# Tuning a helical minibinder against S-adenosylmethionine decarboxylase proenzyme

A tryptophan on a helix is the landmark of this site on S-adenosylmethionine decarboxylase proenzyme, with lysines, aspartates and a glutamine-bearing loop nearby. The binder is a 66-residue miniprotein that presents two helices to it.

Target: MTQQHKHLIVRADIGWCPQEEDLNKISDWIRSLIKKIDMKLLAGPYTTYVNEKDNKGMTSVAIIETSHIALHIWDEVSPGLMQLDVYSCANFNPPDVFDKINALFQTIKMEYKFLDREKELVEVKV

Starting binder: NLEEDAQELADAIEDFIEDMRWVADNLKDDIRRGGTAEEYRVAGRSAAILTKNYGEKFAELIKKLQ

In silico complex, binder last:
């Protein structure tokens, strides 16, 4: 069994930033992402809107089997800034994550790194 | 095997429908809130991007059906 410790790190400029009333929408989106990449949700998602000047935005964190997903949005800039971590010991397909992002956040620009972290930090091809 | 490959295609089709539903719902919210033309164009670009990406995915999955 050669399953690796895989970590997808995504940075995006987004046209749609969730506000405090969107907590349930973001929680549902995290659940749908977890389902699409065929992972098991173990705890959460824990979703909150950070309402502190210069740090405002949505945060959501979920524990998945042997791994995690973390979403952070900074909405005081235009376009908004989204940071997403998907770390898993099970295989997943990064384009599935990209499709989920494109389905909600009105993506303007997206960058990513996909890492194999088992022995060292090695970028792997998507 | 053929059944597994066909199931994979079915799942991808369902994923496409779900993602497009998210786009449609978000656009409907924009309209309800009195959005701008730029916001509507961005929603349309989101739909176009997903269609292109899923189109490529379907083409790859179809090749497996031998």
């Amino acid at each position: 069994m050669t399953q690796q410790h895989k970590h997808l790190i995504v940075r995006a400029d987004i046209g749609w930033c969730p506000q405090e009333e969107d907590l349930n929408k973001i929680s549902d989106w995290i659940r749908s992402l977890i389902k699409k990449i065929d992972m098991k949700l173990l705890a959460g998602p824990y979703t909150t809107y950070v309402n502190e000047k210069d740090n405002k935005g949505m945060t959501s964190v979920a524990i998945i089997e042997t791994s995690h997903i973390a979403l952070h949005i900074w909405d005081e800039v235009s376009p908004g800034l989204m940071q997403l971590d998907v770390y898993s010991c099970a295989n997943f397909n990064p384009p599935d994550v990209f499709d989920k992002i494109n389905a909600l956040f009105q993506t303007i620009k997206m960058e990513y790194k996909f890492l194999d972290r088992e022995k060292e930090l090695v970028e792997v091809k998507v | 095997n053929l059944e597994e490959d066909a199931q994979e295609l079915a799942d991808a089709i369902e994923d496409f429908i779900e993602d497009m539903r998210w786009v449609a719902d978000n656009l409907k919210d924009d309209i309800r809130r009195g959005g701008t033309a730029e916001e509507y164009r961005v929603a349309g670009r989101s739909a176009a991007i997903l269609t292109k990406n899923y189109g490529e995915k379907f083409a790859e999955l179809i090749k497996k059906l031998q």

Nothing here is measured: the structures are computed, and each change in binding is a structure prediction model's assessment of that variant's interface. Each mutant is built on the running best and compared with it.

## 1. p.Asp15Gly and p.Asp19Asn

Both residues sit in the binder's first helix. Asp15 rests against target Lys36, while Asp19 forms salt bridges with target Lys36 and Lys100, touches Ala103 and lies near the like-charged Asp99. Relative to the starting design, the pair weakens the predicted association.

Gly15 only grazes Lys36. Asn19 keeps Ala103 but has just a hydrogen bond to Lys100, and binder Asn26 and Asp29 lose target Lys25. Removing two acids near lysines probably hurts, as may glycine's flexibility.

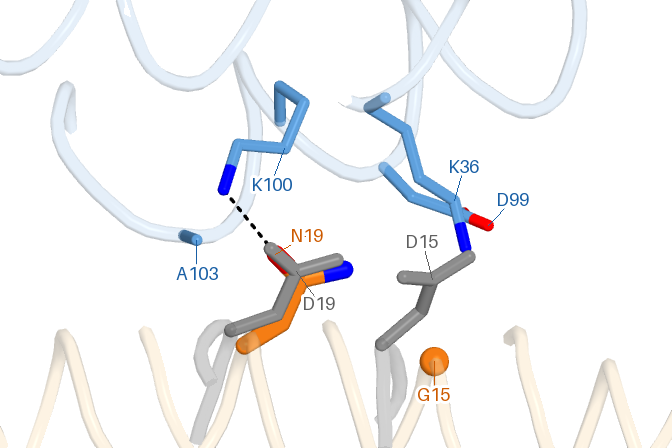
p.Asp15Gly and p.Asp19Asn near target Lys36, Asp99, Lys100 and Ala103, with old side chains gray, new ones orange and target residues blue. Here and below, any dashes link polar atoms that lie close in one sampled model; some don't hold up in repeat predictions, and the text doesn't count them.

## 2. p.Asp19Glu

This replacement lengthens the acid that bridges target Lys36 and Lys100 by one methylene. With it, the binder is expected to bind far less tightly.

The model finds no reliable placement for the mutant. Since the charge is unchanged, reach and geometry apparently matter here.

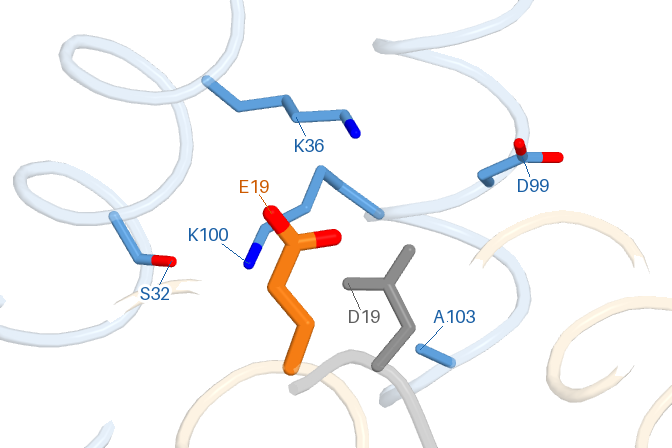
p.Asp19Glu with target Lys36, Asp99, Lys100 and Ala103.

## 3. p.Val42Ala

Val42, in the binder's second helix, leans against target Gln106. The prediction for alanine here: probably a better binder.

Ala42 touches the same glutamine, so the contacts don't explain the gain. Alanine may simply suit a helix better than beta-branched valine does. This mutant becomes the running best.

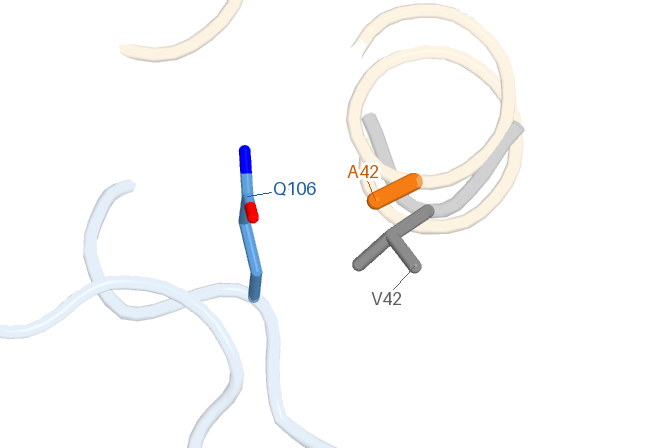
p.Val42Ala beside target Gln106.

## 4. p.Asp29Pro

Asp29, in the binder's first helix, forms a salt bridge with target Lys25. By the model's reckoning, the proline variant is a weaker binder than the running best.

Pro29 makes no lasting target contact, although binder Ala43 now meets target Gln106 and binder Asn53 hydrogen-bonds to target Asp99. Proline lacks the backbone NH a helix relies on, so local distortion is a plausible cause.

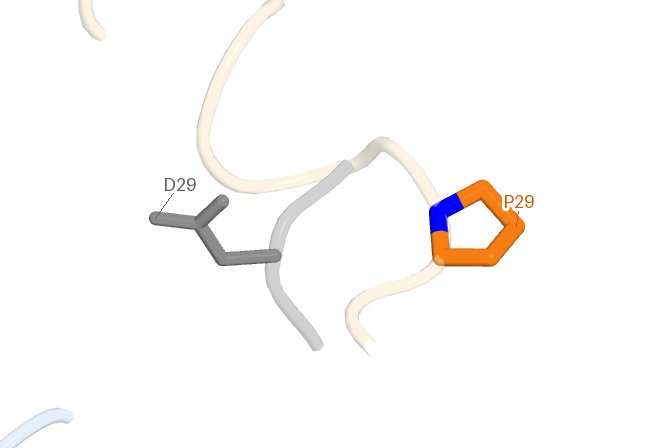
p.Asp29Pro, with the old binder laid onto the new pose and no target residue close enough to draw.

## 5. p.Asp29Gly

Here the same partner of target Lys25 gives up its side chain altogether. Relative to the running best, this leaves the predicted association about the same.

Gly29 has no steady target contact either. The salt bridge therefore looks dispensable, which points to the backbone as proline's problem. Asp29 stays.

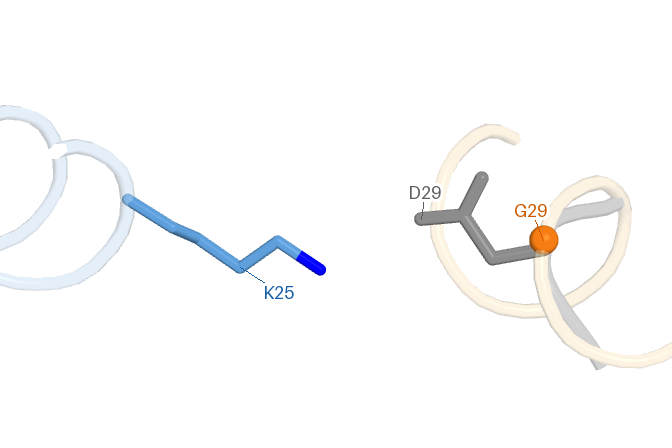
p.Asp29Gly beside target Lys25.

## 6. p.Asp15Leu

Binder Asp15, which lies against target Lys36, becomes a hydrophobic residue. With p.Asp15Leu, the binder is expected to bind less tightly.

Leu15 still touches Lys36, so the contacts offer no clear explanation. An acid may benefit from the nearby positive charge even without a salt bridge, which would also fit the glycine mutant.

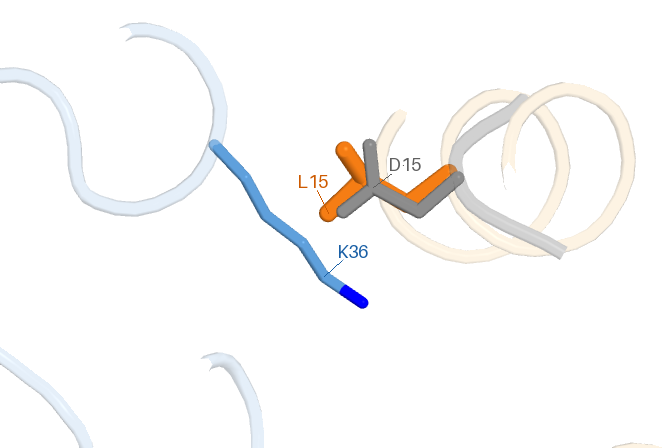
p.Asp15Leu beside target Lys36.

## 7. p.Asn26Glu and p.Leu50Gln

Asn26, in the binder's first helix, hydrogen-bonds to target Lys25. Leu50, in the second, covers target Asp99, Asn102 and Ala103. The call on this pair: probably a much worse binder.

No dependable pose emerges. Glutamine may spoil a nonpolar contact, and glutamate cannot donate hydrogen bonds as asparagine does, but their effects can't be separated.

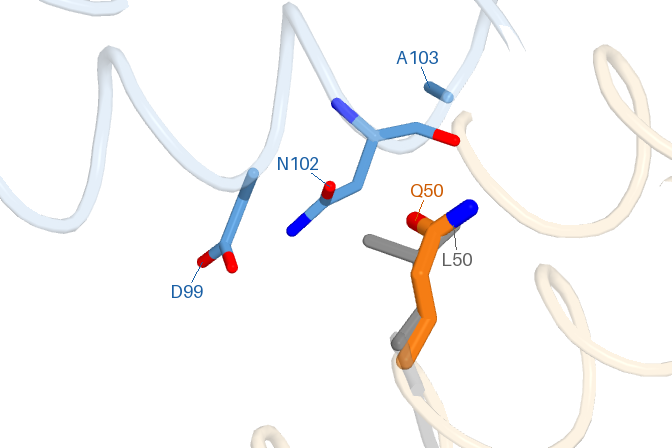
p.Leu50Gln, laid onto the earlier design's pose, with target Asp99, Asn102 and Ala103.

## 8. p.Ser46His

Ser46, in the binder's second helix, only brushes target Asn102 and Gln106. By the model's reckoning, the histidine variant is a far weaker binder than the running best.

The complex can no longer be placed with confidence. A lightly touching residue may still occupy a tight space, and an imidazole ring probably doesn't fit.

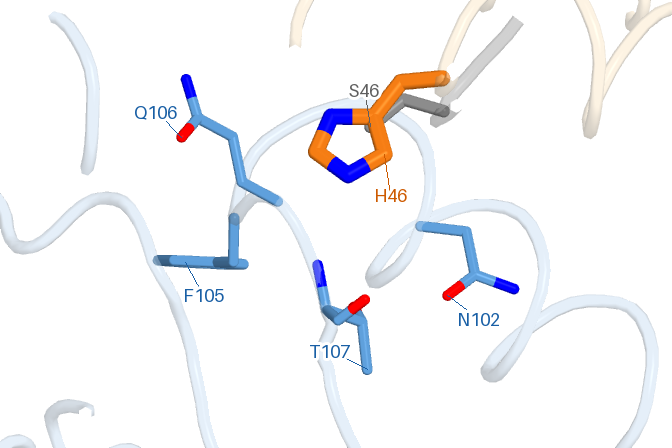
p.Ser46His with target Asn102, Phe105, Gln106 and Thr107.

## 9. p.Trp22Tyr and p.Glu39Gln

Trp22, in the binder's first helix, lies across target Asp28, Trp29, Ser32, Ala103 and Leu104. Glu39, in the second, just reaches target Gln106. Relative to the running best, the pair greatly strengthens the predicted association.

Tyr22 keeps the hydrophobic partners, Trp29, Ala103 and Leu104, while Gln39 settles against target Gly15 and hydrogen-bonds to its backbone. Binder Asp29 and Asp30 gain hydrogen bonds to target Trp16 and Gln106 respectively, and binder Arg33 meets target Gln19. Binder Asp19 moves away from target Lys36 and Asp99, and binder Leu50 leaves target Asn102.

The smaller ring may let the binder reseat, and the amide can donate a hydrogen bond that glutamate cannot. Neither is tested alone, and both are carried forward.

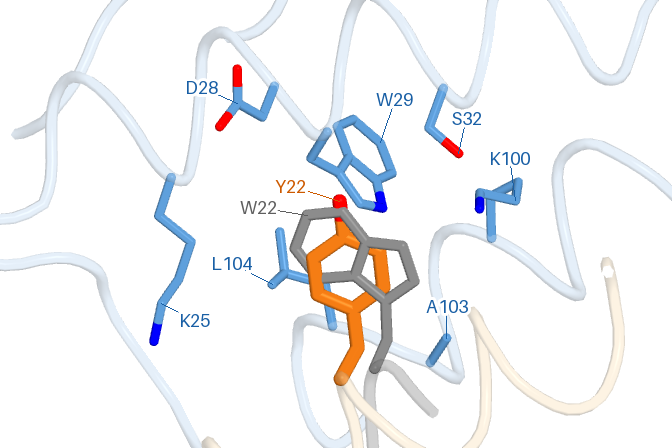
p.Trp22Tyr with target Asp28, Trp29, Ser32, Ala103 and Leu104.

## 10. p.Asp19Tyr and p.Leu27Glu

In the binder's first helix, Asp19 now pairs with target Lys100 and touches Ala103, while Leu27 skims target Gln106. With both replaced, the binder is expected to bind far less tightly.

There is no trustworthy pose to inspect. Tyrosine removes the acid and adds bulk, while glutamate might disturb the binder's own packing. Either could be responsible.

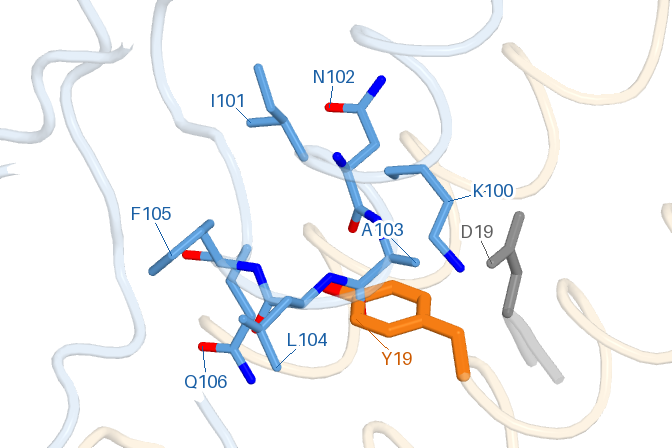
p.Asp19Tyr, laid onto the earlier design's pose, near target Lys100, Ala103 and Leu104.

## 11. p.Asp30Glu and p.Arg33Gln

Toward the end of the binder's first helix, Asp30 hydrogen-bonds to target Gln106. Arg33 lies against target Gln19 and forms salt bridges with target Glu21 and Asp22. The forecast for this mutant: probably a much worse binder.

Glu30 retains its hydrogen bond, but Gln33 has no stable partner, and binder Asp29 loses target Trp16. Losing a positive charge beside an acidic patch is the likelier cause, though it isn't isolated.

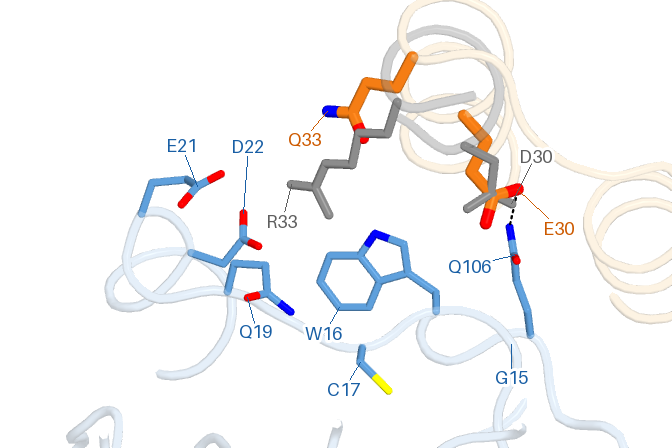
p.Asp30Glu and p.Arg33Gln with target Trp16, Gln19, Glu21, Asp22 and Gln106.

## 12. p.Asp19Arg and p.Ser46Gln

Binder Asp19 holds target Lys100 and touches Ala103, and binder Ser46 now hydrogen-bonds to the backbone of target Asn102. By the model's reckoning, this variant is a far weaker binder than the running best.

Its docking is too uncertain to read. Arginine would put a positive charge beside Lys100, and glutamine may crowd position 46, as histidine seemed to.

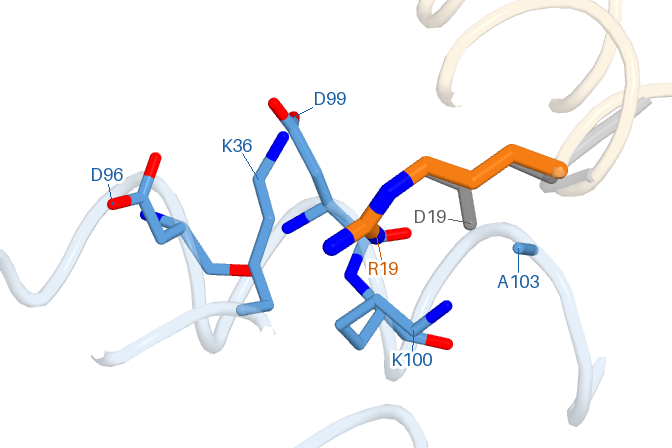
p.Asp19Arg, laid onto the earlier design's pose, with target Lys36, Asp99, Lys100 and Ala103.

## 13. p.Ala42Leu and p.Arg45Thr

In the binder's second helix, Ala42 contacts target Gln106, and Arg45 lightly touches target Thr107 and Ile108. Relative to the running best, the pair does not appreciably alter the predicted association.

Leu42 reaches both Gln106 and Ile108, while Thr45 has no steady contact. Binder Tyr22 gains a hydrogen bond to the backbone of target Trp29, but binder Asp29, Glu38 and Gln39 lose contacts with target Trp16, Ile108 and Gly15, respectively. Gains and losses may cancel, and position 42 appears to have room for leucine. Neither replacement is kept.

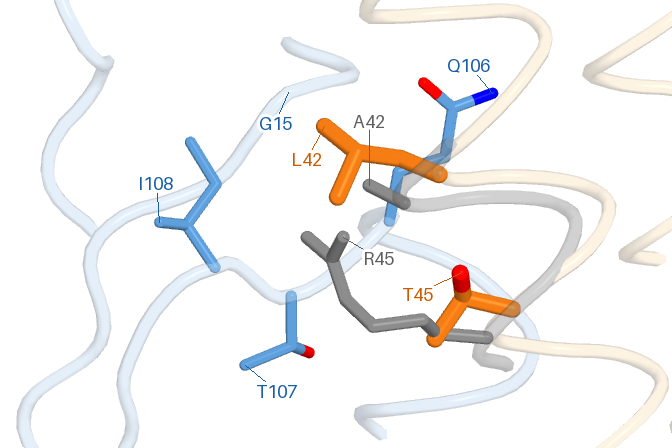
p.Ala42Leu and p.Arg45Thr with target Gln106, Thr107 and Ile108.

## 14. p.Asp19Ile

A branched hydrophobic residue replaces binder Asp19, the neighbor of target Lys100 and Ala103. With p.Asp19Ile, the binder is expected to bind less tightly.

Ile19 keeps Ala103 but cannot form the salt bridge. Binder Tyr54 loses its hydrogen bond to target Lys36 and rests on Asp99, and binder Leu50 regains target Asn102. Extra packing apparently doesn't make up for the lost polar contacts.

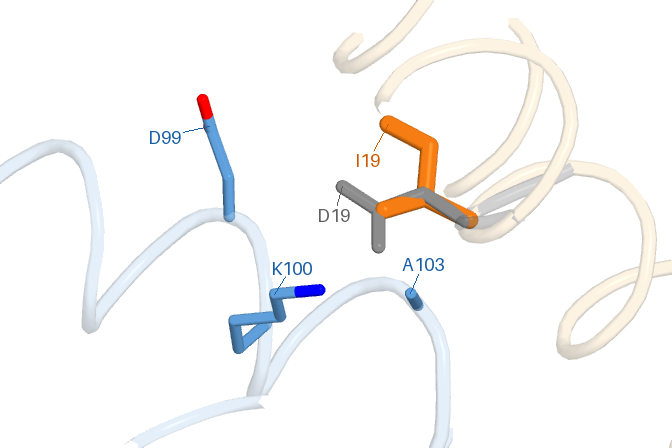
p.Asp19Ile with target Asp99, Lys100 and Ala103.

## 15. p.Asp19Glu and p.Ala43His

Binder Asp19, still paired with target Lys100, is lengthened, and Ala43, which meets target Gln106 from the second helix, gains a ring. The model's verdict: probably a much worse binder.

No convincing pose is found. Glu19 alone did the same on the starting design, so this says little about histidine at 43.

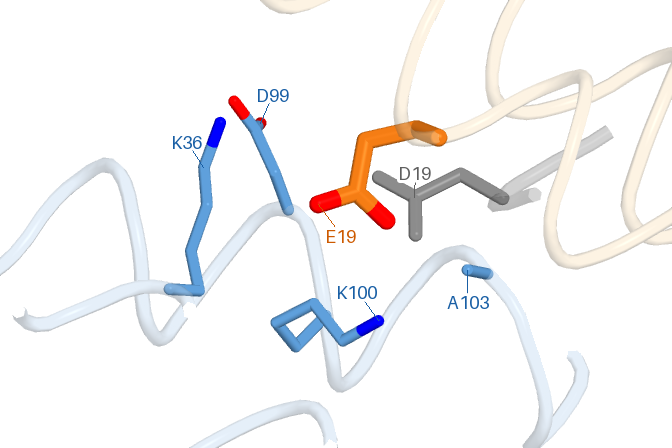
p.Asp19Glu with target Lys36, Asp99, Lys100 and Ala103.

## 16. p.Asp30Thr and p.Asn53Arg

Asp30, in the binder's first helix, hydrogen-bonds to target Gln106, and Asn53, in the second, to target Asp99. By the model's reckoning, this variant is a stronger binder than the running best.

Thr30 preserves the Gln106 bond. Arg53 lies along target Pro95 and forms salt bridges with Asp96 and Asp99, and binder Lys57 no longer sits near the like-charged target Lys36. A long cation suits those paired acids, though threonine may contribute too. Both replacements are carried forward.

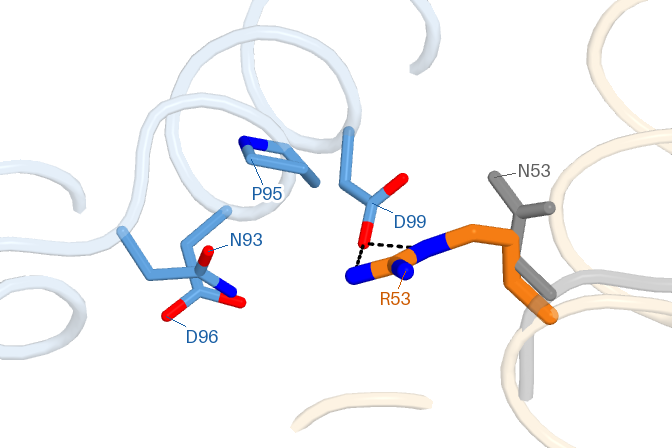
p.Asn53Arg with target Asn93, Pro95, Asp96 and Asp99.

## 17. p.Leu50Lys and p.Arg53Tyr

In the binder's second helix, Leu50 rests on target Asp99 and Ala103, while Arg53 engages target Pro95, Asp96 and Asp99. Relative to the running best, the pair sharply weakens the predicted association.

Lys50 keeps Ala103 and hydrogen-bonds to the backbone of Asp99, but forms no salt bridge. Tyr53 has no lasting contact, and binder Lys57 is again close to target Lys36. The lost salt bridges probably matter, and so may the charge introduced at 50.

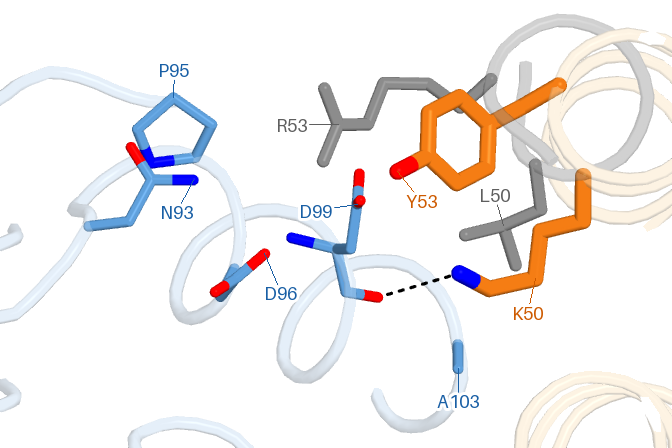
p.Leu50Lys and p.Arg53Tyr with target Pro95, Asp96, Asp99 and Ala103.

## What this target wants from a binder

The best design overall is mutant 16, carrying p.Trp22Tyr, p.Asp30Thr, p.Glu39Gln, p.Val42Ala and p.Asn53Arg. Its interface is confidently modelled, and it is predicted to bind far better than the start.

Final binder: NLEEDAQELADAIEDFIEDMRYVADNLKDTIRRGGTAEQYRAAGRSAAILTKRYGEKFAELIKKLQ

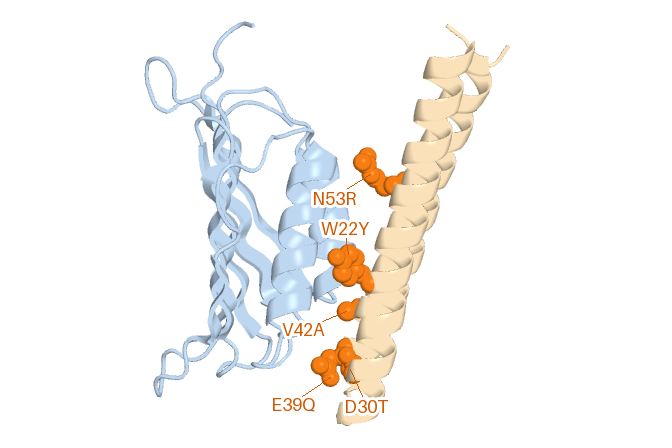
The final complex, with the target pale blue, the binder pale orange and side chains that differ from the start as orange spheres.

At the center, the predictions favor binder Tyr22 against target Trp29, Ala103 and Leu104, with binder Val23 and Leu50 also covering Ala103. Around this they favor matched charges: binder Glu18 and Asp19 at target Lys100, and binder Arg53 at target Asp96 and Asp99. Aspartate is preferred at binder position 19, where every mutant fares worse, even with glutamate.

Along the target's loops, they favor hydrogen-bonding side chains: binder Thr30 at target Gln106, binder Gln39 at the backbone of target Gly15, and binder Arg33 at the backbone of target Cys17. Binder Asn26 adds bonds to target Lys25 and the Leu104 backbone. Position 46 seems to need something as small as serine, while alanine beats valine at 42. The support for Tyr22, Thr30, Arg33, Gln39, Leu50 and Arg53 comes only from paired replacements, so their individual worth is less certain.

The predictions argue against bulk at binder positions 19 and 46, proline at 29 and giving up Asp15. More tentatively, they discourage polar residues at 50 and removing the positive charge at 33 or 53.